A tryptophan sits on a short stretch of strand in phosphoribosyl-AMP cyclohydrolase, the target here, with loops carrying arginine, serine and histidine side chains around it. The binder is a nanobody, and each step mutates the parent, meaning the best design so far. Structures and effects alike come from comparing computed models, and none has been measured.

Target sequence: MFDTASLKYDANGLIPAIAQDHQSGEVLMMAWMNAEAVRQTLDSGRVTYWSRSRQGFWVKGESSGHVQKLVELRVDCDRDCLLLLVDQTGPACHTNRRSCFYTAIREGQEVVIMAPQNPSA

Starting nanobody: QVQLVESGGGSVQAGGSLRLSCAASGSLSSFKELAWFRQAPGKGREGVAVIYKNTFYGDAVKGRFTISQDNAKNTLYLQMNSLKPEDTAMYYCAATQKTDDDYGDDLEKSMSYWGQGTQVTVSS

Modelled complex:
């Protein structure tokens, strides 16, 4: 039985977690988990982060429908970072983009490289 | 369409108290999150207090400020005690009917409705 206490959390009890589209390999976003968020994610199959600004759990997409279903959780070699292979419904980013990594730094300048998915309206 | 209107701001000496009110045109009980923010001159807007399942306070105001709501009066309050000059700011109430769990780590961006603000000035 995997023990979430075996992970290396930072001084605030948090570990970074990177979400990656399980089919395309696209990196979608990064957020933070405490040990209980890791346990809830593993138990439910629904990715649950820890919100630093609200000091509480954040079930990704619970209201929006843009859920992340966990396919596999991987631990990095130093045990201080997680990779979440997910089945992402819709956009992962609040900007209505598939990935939150939509701004590149090219030749010293910020360049937006991904348009919002459509609209809706 | 919901409107939020703050009142109760003003000038006060350090150590004093003020109570801010935020009147809502719709039912406060329909909101998932209710919050107060503030913006000091030359600074970004920061969260001060939020009601979301539980209450949370920013470290600078914890123990001095209290957020509360009166659903019968459709009014959100911020009781501000032991005021300091660094509390001088424009204070805003904010609310959302849907928890935007695509903004999970950014309270400000999750808010759907904002008041115009009320000024609080604390002199030393």
């Amino acid at each position: 039985m995997f023990d979430t206490a075996s992970l290396k959390y930072d001084a605030n009890g948090l570990i970074p977690a990177i979400a990656q589209d399980h089919q395309s390999g696209e990196v979608l976003m990064m957020a933070w988990m405490n040990a209980e968020a890791v346990r809830q994610t593993l138990d439910s199959g629904r990715v649950t982060y820890w919100s630093r600004s609200r000091q509480g759990f954040w079930v990704k997409g619970e209201s929006s429908g843009h859920v992340q279903k966990l396919v596999e959780l991987r631990v990095d070699c130093d045990r201080d970072c997680l990779l979440l292979l997910v089945d992402q419904t819709g956009p992962a980013c609040h900007t209505n983009r598939r990935s939150c990594f939509y701004t590149a730094i090219r030749e010293g300048q910020e360049v937006v490289i991904m348009a919002p998915q459509n609209p809706s309206a | 369409q919901v409107q939020l209107v703050e009142s109760g701001g003003g000038s006060v000496q350090a150590g004093g108290s003020l109570r801010l009110s935020c009147a809502a045109s719709g039912s406060l009980s329909s909101f998932k999150e209710l919050a107060w923010f503030r913006q000091a001159p030359g600074k970004g807007r920061e969260g001060v207090a939020v009601i979301y399942k539980n209450t949370f306070y920013g470290d600078a105001v914890k123990g001095r400020f209290t957020i509360s709501q009166d659903n019968a009066k459709n009014t959100l309050y911020l009781q501000m005690n032991s005021l300091k000059p660094e509390d001088t700011a424009m204070y805003y109430c904010a609310a959302t009917q849907k928890t935007d769990d695509d903004y999970g780590d950014d309270l400000e961006k999750s808010m759907s409705y904002w008041g115009q603000g009320t000024q609080v000035t604390v002199s030393s």

Numbering runs sequentially along each chain and follows no antibody scheme. All mutations are in the binder.

The first step combines Phe56Met in CDR2 with Asp105Ser and Ser110Thr in CDR3. The starting design has no reliable placement on the target, so their original contacts are unknown. The predicted effect is unfavorable for binding. The variant is no easier to place, which leaves no contacts to explain the drop.

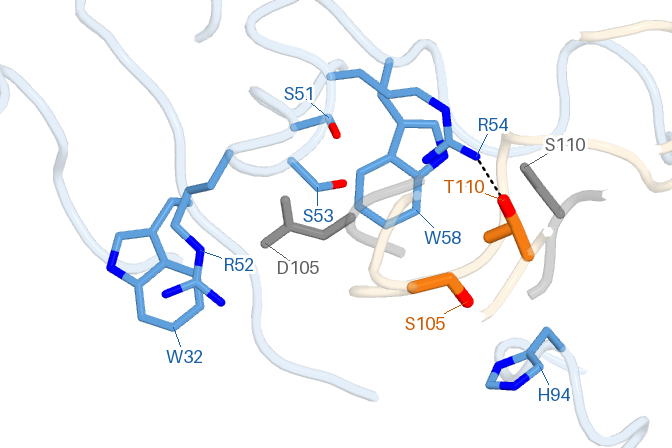
Asp105Ser and Ser110Thr near target Arg54, Trp58 and His94, with old side chains gray, new ones orange and target residues blue. Throughout, dashed lines are the polar contacts of just the one model drawn; the text follows the consensus of the predictions, so the two can differ.

Asp101Gln and Asp102Ala remove two CDR3 charges, again with no known partners. Should the binder carry both, its affinity is expected to fall. The pose stays uncertain and the cause unclear.

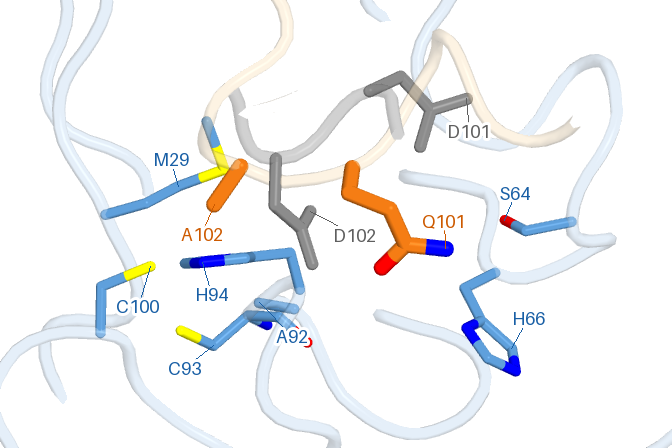
Asp101Gln and Asp102Ala near target Ser64, His66 and His94, with the old binder overlaid on the new pose.

Phe56Thr, Asp101Tyr and Asp105Arg also start from the unplaced original. As a result of these mutations, a great deal of predicted affinity is gained, and the variant becomes the parent. Thr56 hydrogen-bonds to the backbone of target Arg54. Tyr101 lies against target Arg54 and Trp58 and bonds to the Phe57 backbone. Arg105 rests on target His94 and bonds to it, while its backbone bonds to Arg54. An aromatic ring plausibly suits the flat faces of arginine and tryptophan, though no single mutation can take the credit.

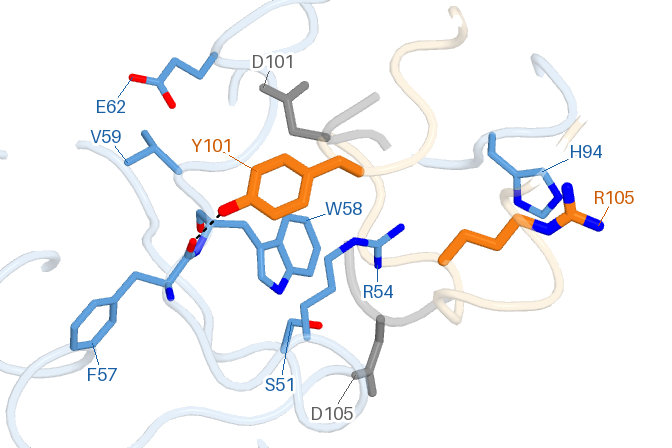
Asp101Tyr and Asp105Arg with target Arg54, Phe57, Trp58 and His94.

Glu33Asn alters a CDR1 residue that forms a salt bridge with target Arg54, and Tyr101Ile replaces the ring beside Arg54 and Trp58. After these mutations, modelled affinity is much lower, and no dependable pose remains. Asparagine lacks the charge and isoleucine the flat face, so Arg54 probably loses two partners at once.

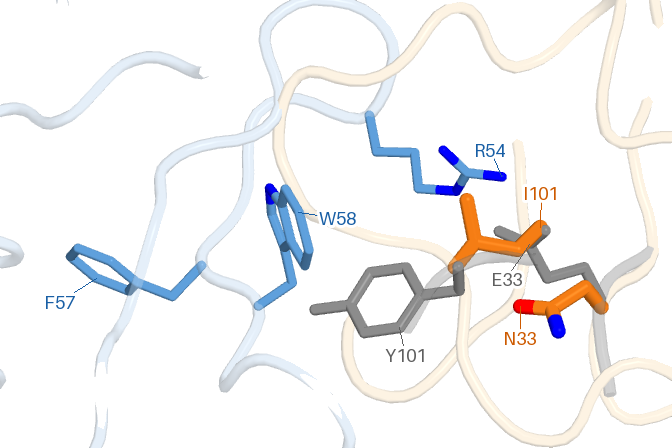
Tyr101Ile and Glu33Asn on the parent's pose, with target Arg54, Phe57 and Trp58.

Tyr101Phe removes the hydroxyl from that same ring. It comes with Tyr103Gly, at a CDR3 tyrosine that contacts target Ser64, His66, Ala92, Cys93 and His94 and hydrogen-bonds to His66. The takeaway is that predicted binding deteriorates sharply. Phe101 shifts to target His94, Gly103 only grazes Trp58, and binder Asp102 and Arg105 lose contacts too. The loop appears to slip without its tyrosines.

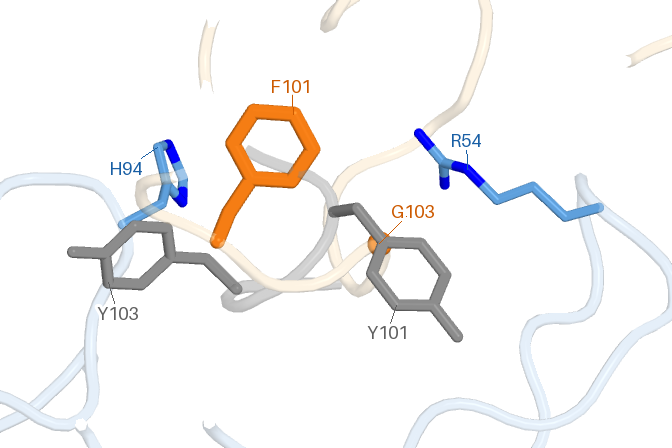
Tyr103Gly and Tyr101Phe near target Arg54 and His94, with the old binder overlaid on the new pose.

Tyr103Asn revisits that position, joined by Leu107Phe in CDR3, where leucine lies against target Ser53 and Arg54 and bonds to Ser53 through its backbone. The computed effect on binding is strongly unfavorable, and the placement becomes uncertain. Asparagine is probably too small to cover the tyrosine's patch, and phenylalanine may crowd the leucine's.

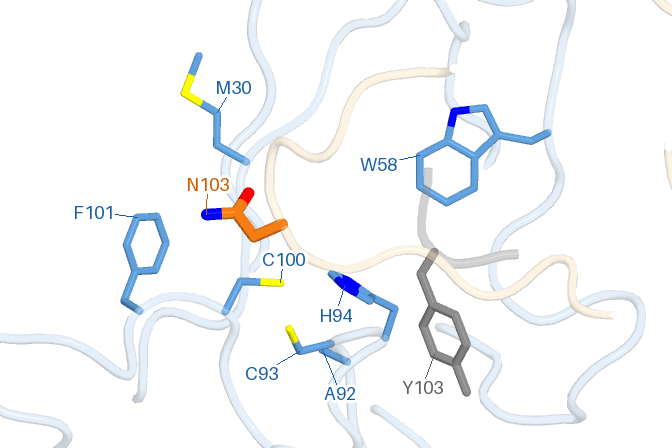
Tyr103Asn on the parent's pose, with target Ala92, Cys93 and His94.

Asp102Thr is paired with Tyr103Glu. Binder Asp102 sits against the target loop running from Lys60 to Ser64, hydrogen-bonding to its backbone and to the Ser64 side chain. Should the binder carry this pair, its predicted affinity will fall steeply. No clear pose emerges. A carboxylate can accept several hydrogen bonds from a loop, which threonine is unlikely to match, and glutamate offers no ring at 103.

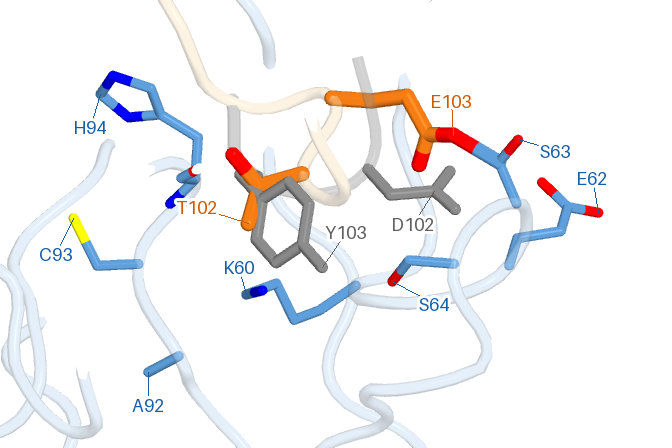
Tyr103Glu and Asp102Thr with target Ser63, Ser64 and His94.

Tyr52Ser shortens a CDR2 residue that only brushes target Ser63, while Tyr101Arg replaces the ring on Arg54 and Trp58. As a result, much of the modelled affinity is lost, along with any settled pose. A positive charge beside target Arg54 may be repelled, although the serine could also contribute.

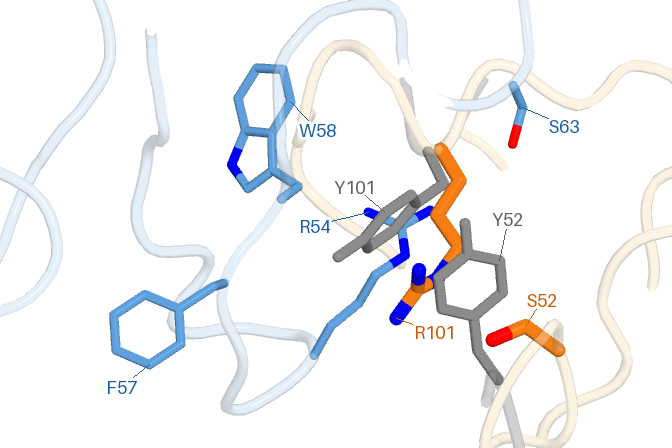
Tyr101Arg and Tyr52Ser with target Arg54, Trp58 and Ser63.

Asp100Gly removes a CDR3 side chain resting on target His94, and Tyr101Asp restores the starting residue next door. After both, predicted affinity is far lower and the binder cannot be placed reliably. Even a charge complementary to target Arg54 seems a poor substitute for tyrosine, though glycine may also loosen the loop.

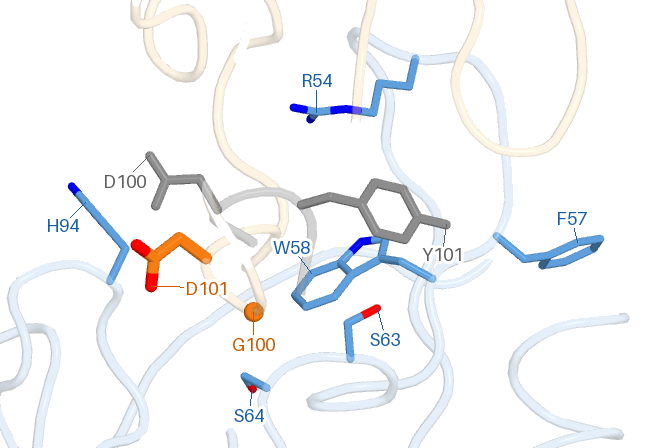
Tyr101Asp and Asp100Gly on the parent's pose, with target Arg54, Trp58 and His94.

Asp102Ser and Leu107Glu change the binder's contacts with the target's Lys60 to Ser64 loop and with Ser53 and Arg54. The upshot is that computed binding weakens greatly, with no trustworthy pose. Serine likely accepts fewer hydrogen bonds than aspartate, and glutamate gives up leucine's nonpolar surface.

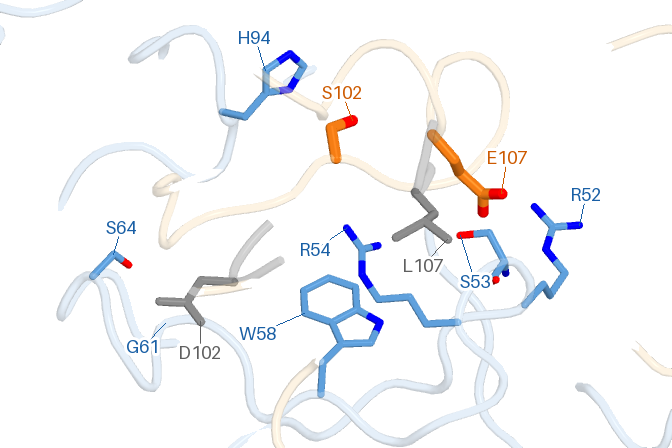
Asp102Ser and Leu107Glu on the parent's pose, with target Ser53, Arg54 and Ser64.

Asp100Thr changes the residue against target His94, and Gly104Ser adds a side chain where CDR3 skims target Trp58. The predicted effect is highly unfavorable for binding, and the pose is unresolved. These modest contacts explain little, but the loop's shape may depend on either residue.

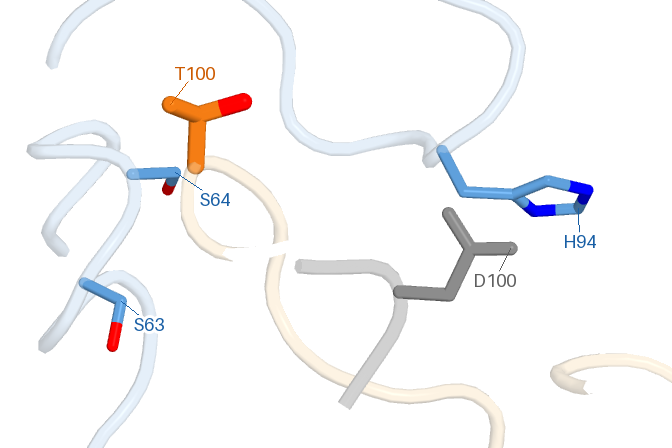
Asp100Thr on the parent's pose, with target Ser63, Ser64 and His94.

Arg105Pro and Ser110Pro replace two residues that hydrogen-bond to target Arg54, the first also engaging His94. With these prolines, the binder's affinity is expected to drop a long way. Its position becomes uncertain. Proline cannot donate hydrogen bonds and restricts the backbone, so both the contacts and the loop's fold may suffer.

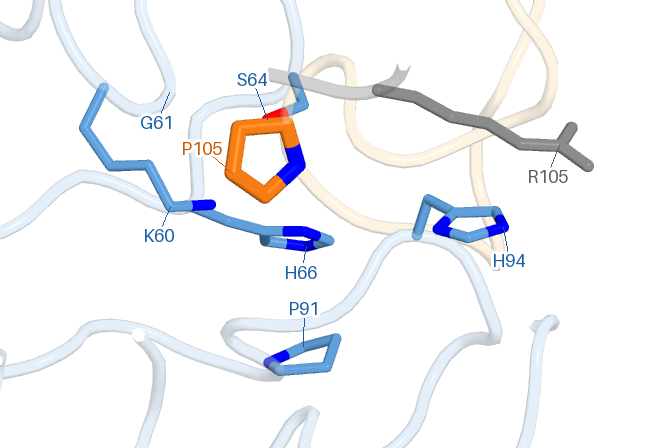
Arg105Pro on the parent's pose, with target Lys60, His66 and His94.

Asp102Gln lengthens and neutralizes the residue on the target's Lys60 to Ser64 loop, and Leu107Thr shrinks the one against Ser53 and Arg54. As a result, predicted affinity is lost by a wide margin, and no firm placement survives. Glutamine may fit the loop poorly, and threonine offers less nonpolar contact.

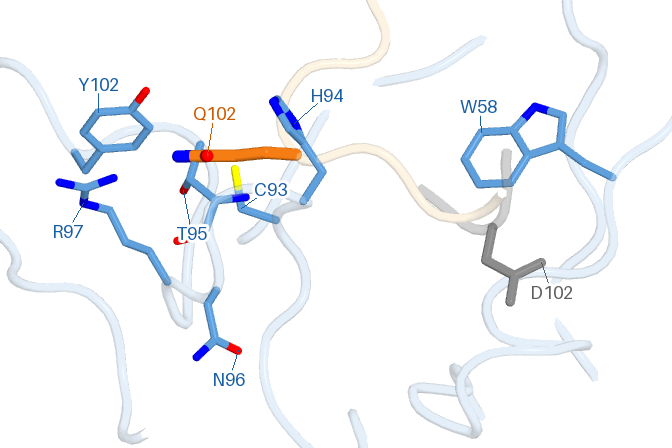
Asp102Gln on the parent's pose, with target Trp58, Cys93 and His94.

Gln97Lys and Thr99Asn lie early in CDR3, where Gln97 has no steady target contact and Thr99 touches target Ser63. After these mutations, modelled affinity is much higher, and both are carried forward. Lys97 still has no steady partner, and Asn99 still touches Ser63. Elsewhere, binder Val50 meets target Arg54, Tyr52 bonds to the Phe57 backbone, and Asp102 gains a bond to the Glu62 backbone while losing its Lys60 bond and its packing against Ser64. The benefit may be indirect, through a reseating of the loops.

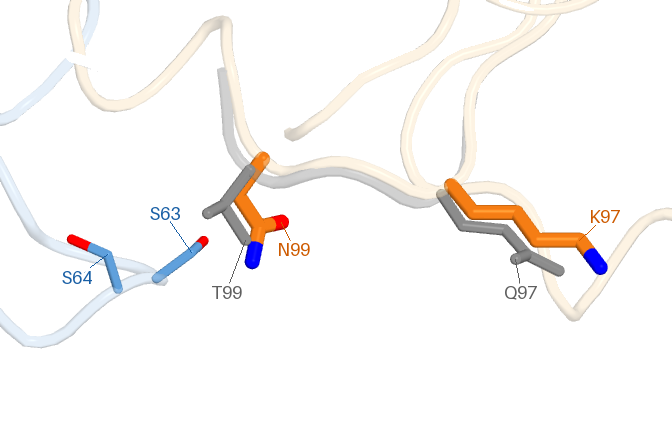
Thr99Asn and Gln97Lys with target Ser63 and Ser64.

Tyr103Ser removes the ring spanning the target's two histidines, and Asp106Arg reverses a CDR3 charge at the fringe of target Ser53 and Arg54. The takeaway is that predicted binding deteriorates badly. Ser103 touches only His94, binder Arg105 loses its bond to that histidine, and Arg106 lands near target Arg52. Lost packing and charge repulsion are both plausible causes.

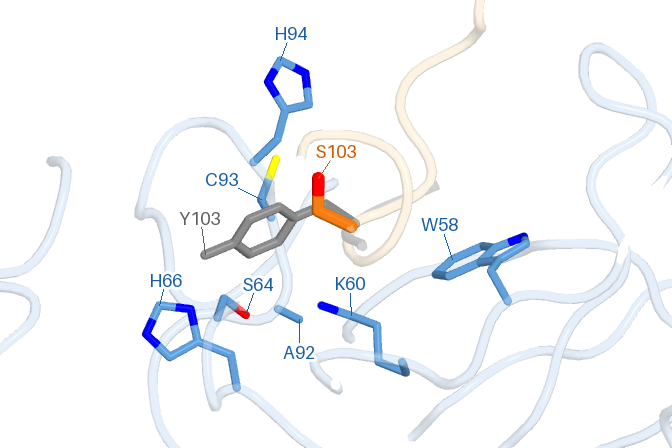
Tyr103Ser with target Ser64, His66, Ala92 and His94.

Tyr52Trp and Asp59Leu are both in CDR2. Tyr52 now rests on target Arg54 and bonds to the Phe57 backbone, while Asp59 hardly reaches target Gln55. The computed effect is favorable for binding, and this variant becomes the parent. Trp52 spreads across Arg54, Gly56 and Trp58, and Leu59 settles against Gln55. Binder Lys53 takes over the Phe57 bond and Tyr101 bonds to target Glu62, although Asp102 loses a backbone bond to Gly61 and Tyr103 its packing on His66. Broader nonpolar coverage probably outweighs those losses.

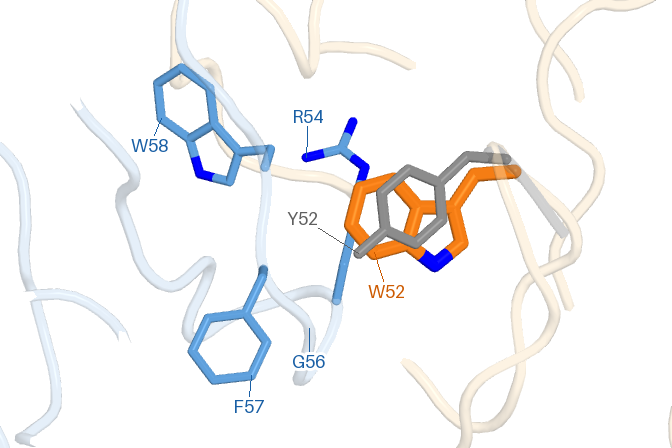
Tyr52Trp with target Arg54, Gly56, Phe57 and Trp58.

Leu59Ile reshapes the contact with target Gln55, Asp100Arg changes a residue now just grazing His94, and Asp102Thr replaces the aspartate bonded along Gly61 to Ser64. Should the binder carry all three, its predicted affinity will fall heavily. The pose is no longer dependable. Losing the aspartate's bonds is a likely reason, though it cannot be separated from the other changes.

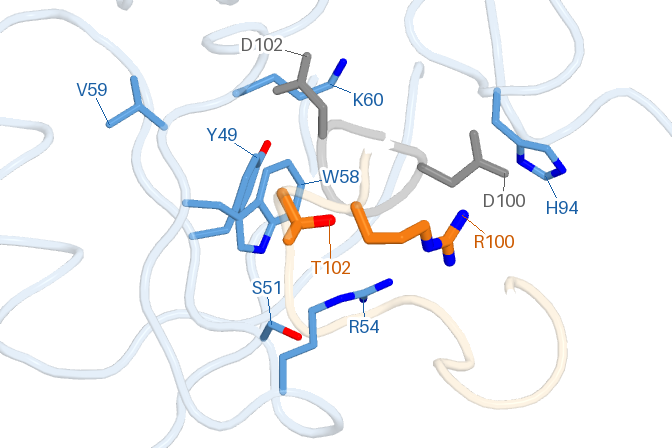
Asp102Thr and Asp100Arg on the parent's pose, with target Trp58, Lys60 and His94.

The best design therefore carries Tyr52Trp, Phe56Thr, Asp59Leu, Gln97Lys, Thr99Asn, Asp101Tyr and Asp105Arg. It has a confidently modelled interface and is predicted to bind far better than the start.

Final nanobody: QVQLVESGGGSVQAGGSLRLSCAASGSLSSFKELAWFRQAPGKGREGVAVIWKNTTYGLAVKGRFTISQDNAKNTLYLQMNSLKPEDTAMYYCAATKKNDYDYGRDLEKSMSYWGQGTQVTVSS

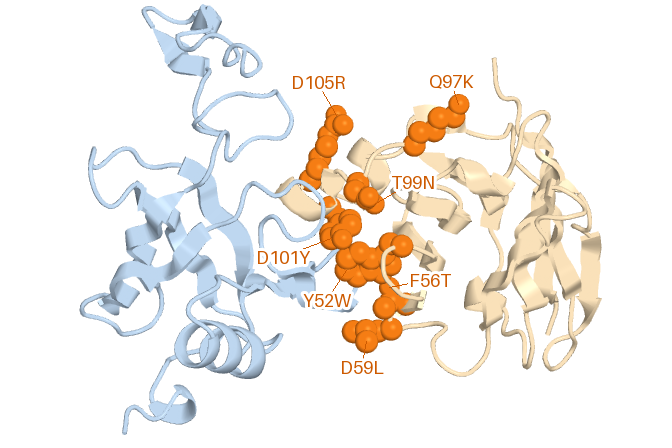
The final complex, with the target pale blue, the binder pale orange and the mutated side chains as orange spheres.

The predictions favor a binder that surrounds target Arg54 and Trp58. Aromatic Trp52 and Tyr101 cover both, while Arg54 also receives a salt bridge from Glu33, nonpolar contact from Val50 and Leu107, and hydrogen bonds from Thr56, Arg105 and Ser110. The target's Gly61 to Ser64 loop suits polar partners, with Asp102 along its backbone, Asn99 at Ser63 and Lys53 paired with Glu62. Target His94 is matched by the ring of Tyr103 and the long side chain of Arg105, and target Gln55 by Thr56 and Leu59.

Since the mutations came in groups, individual roles remain inferences. Still, the models argue against replacing either CDR3 tyrosine or Asp102, swapping out Asp100 or Leu107, putting prolines at 105 and 110, or adding positive charge directly beside target Arg52 and Arg54.